# Fitting a nanobody to the PRC barrel of RimM

How do you grip a surface where aliphatic side chains and prolines lie among charged groups? Burying nonpolar surface is favorable, but any charge or backbone group covered along with it gives up water and needs a new partner. That is the problem posed by this site on the PRC barrel domain of ribosome maturation factor RimM from Arthrobacter sp.

Target sequence: DEGWYEHELVGLDVRVGDAVVGTISGLRTLPVQDLIVVESPDGKEILIPFVEEIVPEVNVGEKYILVTPPPGL

Starting nanobody (VHH): EVQLVESGGGLVQPGGSLTLSCAASGFTVSDDSMAWYRQAPGKKRELVAFILGDDFIVYMDSVKGRFTISRDNAKNSVYLQMNSLRAEDTAVYYCAAFLVDRDAISWGQGTLVTVSS

Predicted complex (target, then binder):
Amino acid sequence: DEGWYEHELVGLDVRVGDAVVGTISGLRTLPVQDLIVVESPDGKEILIPFVEEIVPEVNVGEKYILVTPPPGL
Amino acid sequence: EVQLVESGGGLVQPGGSLTLSCAASGFTVSDDSMAWYRQAPGKKRELVAFILGDDFIVYMDSVKGRFTISRDNAKNSVYLQMNSLRAEDTAVYYCAAFLVDRDAISWGQGTLVTVSS
Repeated sequence: DEGWYEHELVGLDVRVGDAVVGTISGLRTLPVQDLIVVESPDGKEILIPFVEEIVPEVNVGEKYILVTPPPGL
Repeated sequence: EVQLVESGGGLVQPGGSLTLSCAASGFTVSDDSMAWYRQAPGKKRELVAFILGDDFIVYMDSVKGRFTISRDNAKNSVYLQMNSLRAEDTAVYYCAAFLVDRDAISWGQGTLVTVSS
């Protein structure tokens, strides 16, 4: 349901709390589930589902997305 | 060849428990994002729980506190412990892997969970 294009997301910081853990390197628009490609500082890429429970905030103006912290273990 | 094989589904009464298993081959489960999805009749397939590494675990609100996702690296497997089951949890449950080198989500064939009241 989110109307974001890849060019709007690529380059945004990925934050967990106040820490930047990587940057968005791509968006995969797939059947059933869109995935965000996150590149870590060491150059590795991971895929996360683009859903509100994992990505509660997209802030293009401040150039970041917020990713849900690990569950309150 | 990447394969995911789900097992453990069945018929349970409301309030009951089931453990689903997902045996993976063709990749190492500790290296990639893994998830459980479910699809109820007439509904879209929806995310249930997500795991990456040891410390990035997220549950959808509808299952928080009742379901637990976990991983066993020695068996190259992912699990979903389902407690306090409700009729609304009735669905086919799918294991999913998000592999960086593939253009599509890797799905298993699914395992049916029926919660009858």

Numbering is sequential along each chain and follows no antibody scheme. All structures and binding outcomes here are computational predictions, not measurements. Each variant is built on the incumbent, the best design so far, and compared with it. Mutations are always in the binder.

## 1. I57P and A104H

Introduced into the binder, I57P in CDR2 and A104H in CDR3 lower the predicted affinity. Before and after, these positions only graze target P71 and L30, respectively. Nearby, binder F50, F56 and V58 lose contact with target I48, V67 and E53, so proline may be distorting CDR2. The starting design stays.

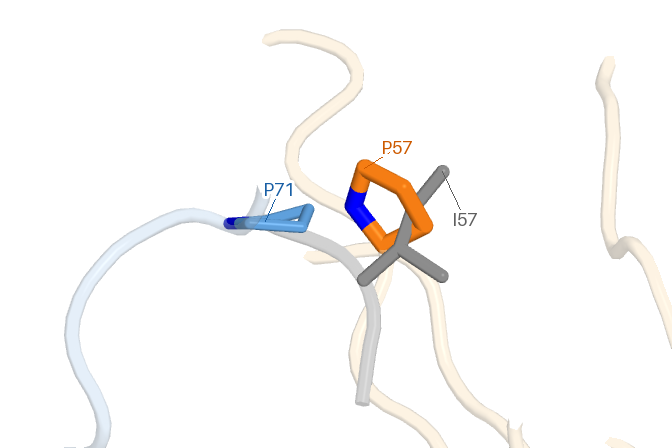
Close-up of I57P by target P71, with the old side chain gray, the new one orange and the target blue. These views use one predicted model apiece and draw its polar contacts as dashes; the description keeps to bonds found in a majority of the models.

## 2. D103I and I105E

Against the incumbent, the CDR3 variant D103I with I105E ranks lower for predicted binding. Binder I103 reaches target R28, while E105 keeps the contact with target L30 and hydrogen-bonds to the backbone of V32 and Q33. However, framework Y37 and R45 lose target V32, and framework L47 loses target P49. The new bonds may not repay those losses plus the cost of desolvating a carboxylate. Neither mutation is kept.

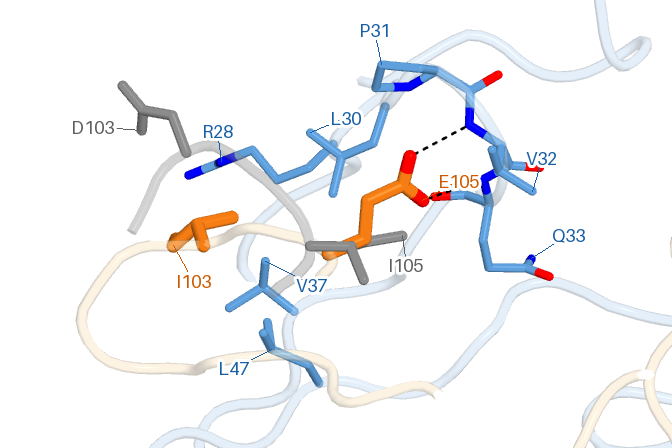
D103I and I105E with target R28, L30, V32 and Q33.

## 3. L52V and F98M

With L52V in CDR2 and F98M in CDR3 installed, the nanobody is predicted to be a better binder, and it becomes the incumbent. Valine meets target I46 as leucine did, and methionine takes over phenylalanine's place against target L35, L47 and P49. Slimmer side chains may fit these patches more comfortably, but the contacts do not explain the gain.

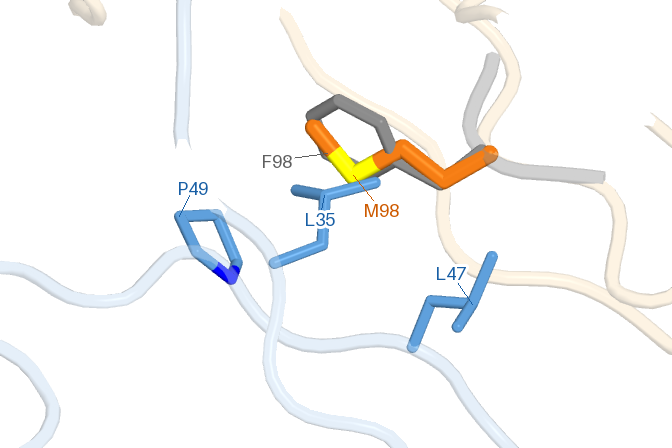
F98M with target L35, L47 and P49.

## 4. V52I and D103G

Carrying V52I and D103G, the binder is expected to attach less firmly, so both are dropped. Binder I52 still meets target I46, and position 103 stays marginal. CDR3 residues L99, V100 and R102 lose their backbone hydrogen bonds to target R28. Glycine may loosen the loop, or isoleucine may crowd its site; the pair cannot separate these explanations.

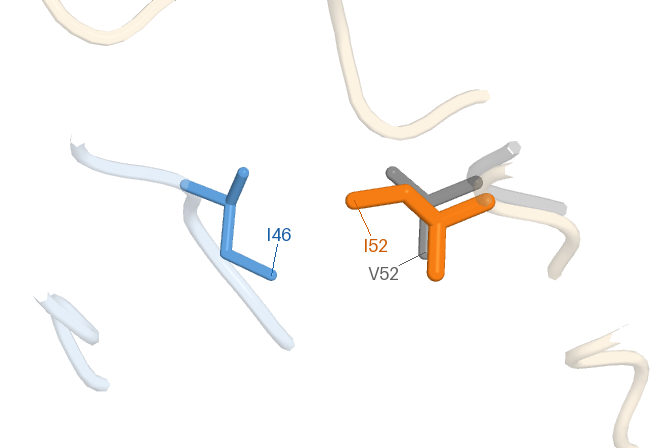
V52I beside target I46.

## 5. F50T and F56Y

After F50T and F56Y in CDR2, the modelled binder holds more loosely, and the incumbent stands. Binder F50 lies across target I48, P49 and I54, whereas threonine hardly reaches the last two. Position 56 trades target V67 for P70, and binder V52 shifts from target I46 to I48. Uncovering the hydrophobic patch beneath the ring is a plausible cost.

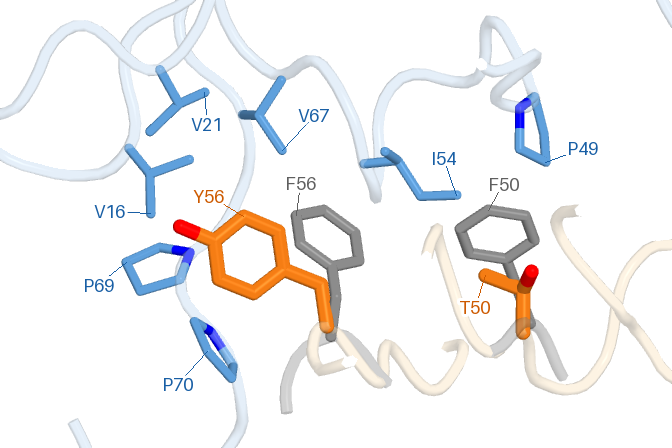
F50T and F56Y with target P49, I54, V67 and P70.

## 6. S33I and R102Y

Together, S33I in CDR1 and R102Y in CDR3 severely compromise predicted affinity and are discarded. In the incumbent, binder S33 hydrogen-bonds to the backbone of target L47, and the backbone of binder R102 bonds to target R28. The variant cannot be placed reliably, so its contacts are unknown. Isoleucine may be too bulky so close to the target strand.

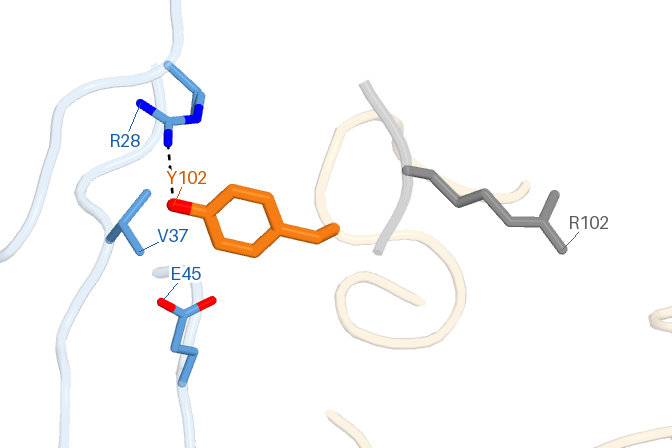
R102Y with target R28, V37 and E45.

## 7. V100S and R102S

Benchmarked against the incumbent, V100S with R102S ranks about equally for predicted binding and is not adopted. Both CDR3 positions keep their backbone hydrogen bonds to target R28, and position 100 still touches target E45. Main-chain bonds need no particular side chain, which probably explains the tolerance.

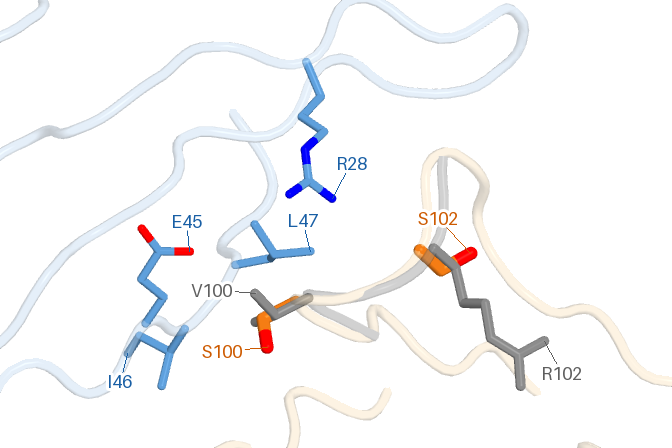
V100S and R102S with target R28 and E45.

## 8. F50P and I105L

With F50P and I105L installed, the design is predicted to be a far poorer binder and is set aside. Proline keeps target I54 but gives up I48 and P49. In CDR3, I105 touches target L30, Q33 and L35, while leucine retains only Q33. Both mutations shed hydrophobic contact, and proline may also disturb the binder's strand.

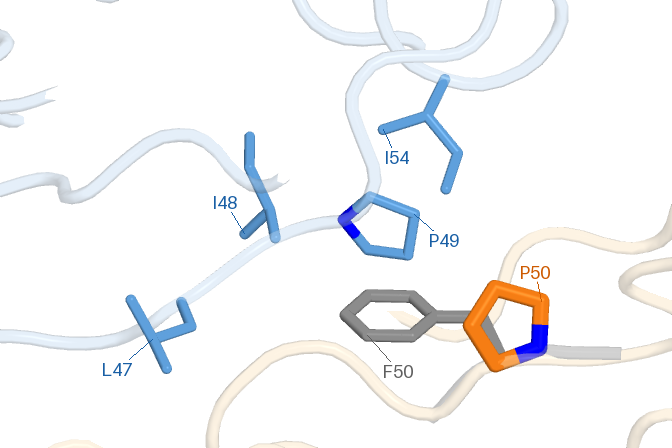
F50P with target I48, P49 and I54.

## 9. V100L and D103A

Carrying V100L and D103A, the binder is expected to attach about as firmly as before. Leucine keeps valine's contacts with target R28 and E45 and adds L47, apparently to little benefit. Alanine, like aspartate, only brushes target L30. The incumbent is unchanged.

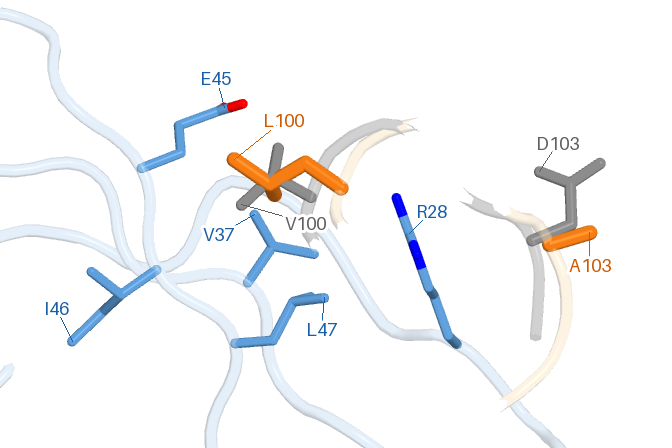
V100L and D103A with target R28, E45 and L47.

## 10. V100A and A104T

After V100A and A104T, computed binding is about the same, and neither is kept. Binder A100 still meets target E45, and T104 remains peripheral. The CDR3 backbone bonds to target R28 disappear, while binder D103 forms a salt bridge with it. The loop seems to have alternative ways to satisfy this arginine.

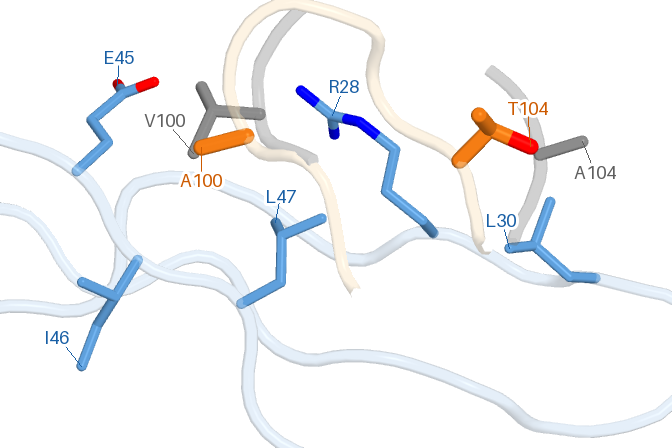
V100A and A104T with target R28, L30, E45 and L47.

## 11. F50W and F56N

Introduced into CDR2, F50W and F56N improve predicted affinity, giving a new incumbent. Tryptophan covers target I48, P49 and I54 as phenylalanine did and extends to P69. Position 56 leaves target V67 to sit against P69 and hydrogen-bond to the backbone of P70. Binder V52 gains target P71, and the binder's D103 salt bridge to target R28 appears as the L99 and V100 backbone bonds go.

Proline-rich loops offer nonpolar rings and exposed carbonyls, so an indole and an amide donor plausibly suit this one, though neither can be credited alone.

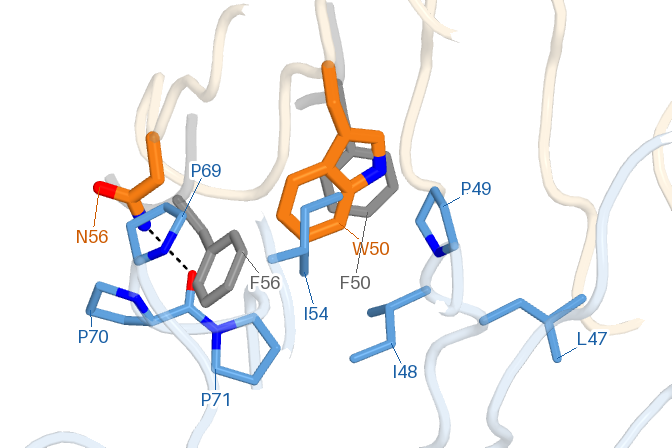
F50W and F56N with target I48, P49, I54, P69 and P70.

## 12. D31G and G53Y

Compared with the incumbent, D31G in CDR1 with G53Y in CDR2 ranks far lower for predicted binding and is dropped. Position 31 has no lasting target contact in either form. Binder G53 skims target G72, whereas tyrosine skims I46. Binder S33 and N56 both lose their hydrogen bonds to the target backbone, suggesting that added bulk or altered flexibility shifts the loops.

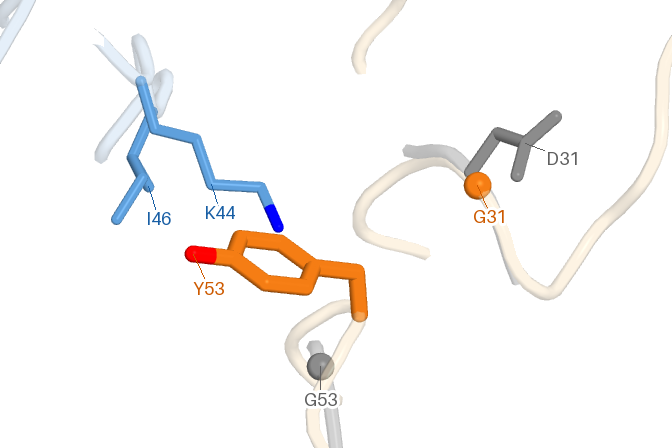
D31G and G53Y near target K44 and I46, with the old binder overlaid on the new pose.

## 13. S33G and V58S

With S33G in CDR1 and V58S in CDR2, the nanobody is predicted to be a stronger binder, and both carry forward. Glycine gives up the hydrogen bond to target L47 and only grazes I46. Serine keeps target I54 but releases E53 and P69. Meanwhile, binder W50 gains target P71 and binder N56 gains target P70. Smaller neighbors may let these two settle against the proline loop.

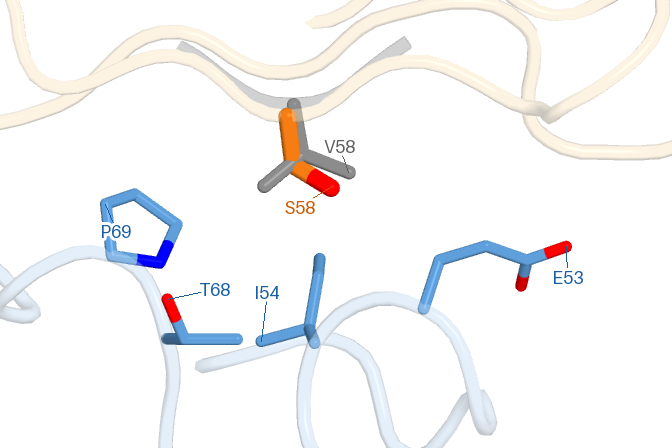
V58S with target E53, I54 and P69.

## 14. G33P and S58P

Carrying G33P and S58P, the binder is expected to attach far less firmly, so the incumbent stays. No dependable complex emerges to show what becomes of their contacts near target I46 and I54. Proline restricts the backbone and removes its NH, which either position might tolerate poorly.

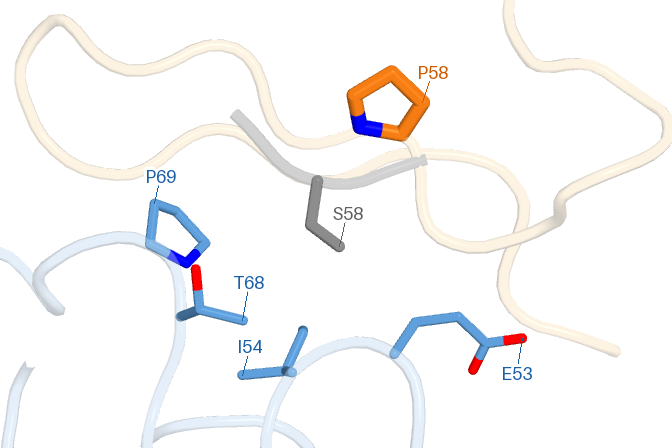
S58P near target E53, I54 and P69, with the variant overlaid on the earlier pose.

## 15. G53K and N56S

After G53K and N56S, predicted binding is much looser, and both are rejected. The modelled pose is too uncertain to read. Lysine may not fit where glycine approached target G72, and serine may be too short to keep asparagine's bond to target P70.

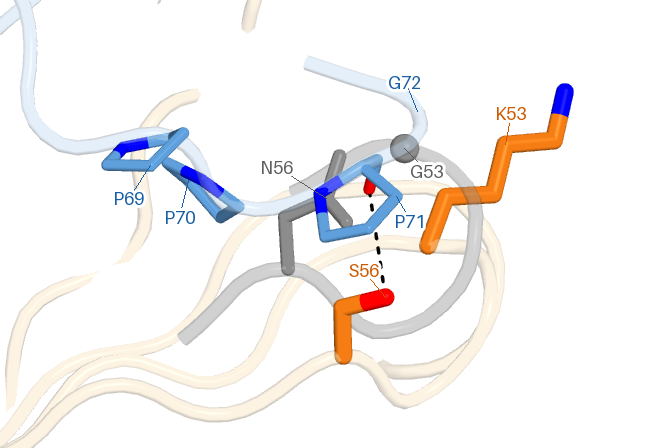
G53K and N56S with target P69, P70, P71 and G72.

## 16. D31L and N56I

Introducing D31L and N56I sharply reduces predicted affinity, and neither is retained. Position 31 loses only a glancing contact with target I46. Isoleucine's side chain cannot hydrogen-bond to target P70 and makes little contact with that loop. Binder W50 also loses target P69 and P71, and binder V52 loses P71, suggesting that asparagine helps anchor CDR2.

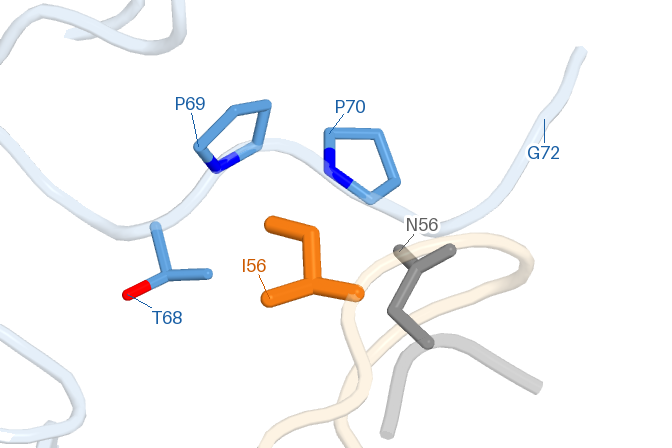
N56I with target T68, P69 and P70.

## 17. L99R and I105T

Against the incumbent, the CDR3 variant L99R with I105T ranks far lower for predicted binding and is discarded. Beforehand, binder L99 just reaches target L47, and binder I105 rests on target L30, Q33 and L35. The variant has no trustworthy placement, so a penalty for adding charge and polarity beside these leucines is only an inference.

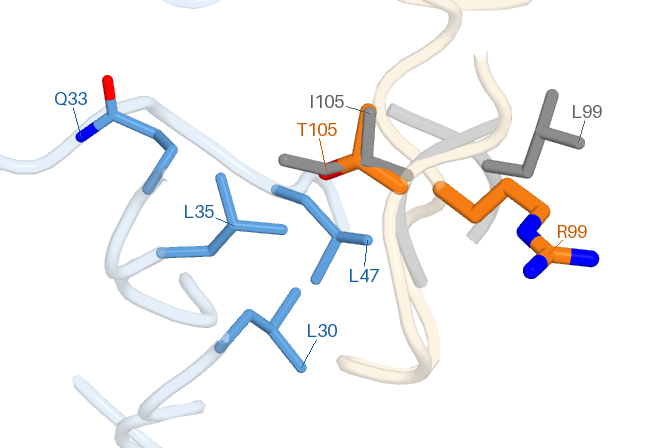
L99R and I105T near target L30, Q33, L35 and L47, with the variant overlaid on the earlier pose.

## What this target wants from a binder

The best design carries S33G, F50W, L52V, F56N, V58S and F98M. It is predicted to bind far better than the start, through a confidently modelled interface.

Final sequence: EVQLVESGGGLVQPGGSLTLSCAASGFTVSDDGMAWYRQAPGKKRELVAWIVGDDNISYMDSVKGRFTISRDNAKNSVYLQMNSLRAEDTAVYYCAAMLVDRDAISWGQGTLVTVSS

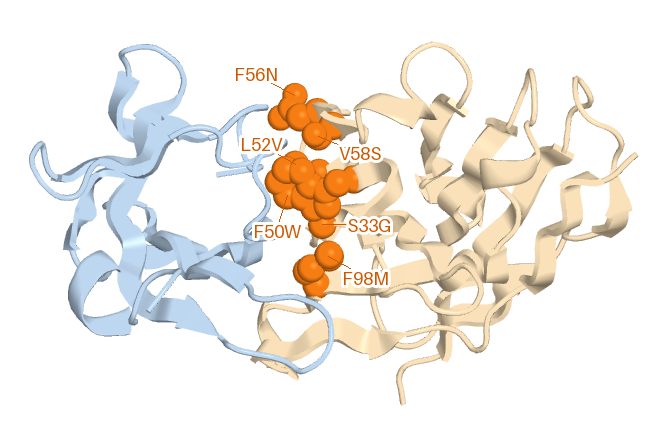
The final complex, with the target pale blue, the binder pale orange and the mutated side chains as orange spheres.

The predictions favor a CDR2 with a large aromatic, W50, spanning target I48, P49, I54, P69 and P71. Beside it, they favor a compact hydrophobe, V52, against target I46 and P71, and an amide, N56, bonded to the backbone of target P70. Small residues at binder positions 33, 53 and 58 appear to leave room for this arrangement.

In CDR3, nonpolar M98 covers target L35 and P49, and I105 covers target L30, Q33 and L35. Binder D103 pairs with target R28, although that salt bridge also appears in variants with no predicted gain. Framework Y37 hydrogen-bonds to target Q33, while framework R45 and W107 meet target V32. Binder positions 100 and 102 both accept serine in an earlier design.

Because every mutation comes paired, single-position rules remain inferences. With that caveat, the predictions favor avoiding proline in CDR2, bulk at binder positions 33 and 53, a small residue at 50, loss of the amide at 56, and polar or charged replacements at 99 and 105.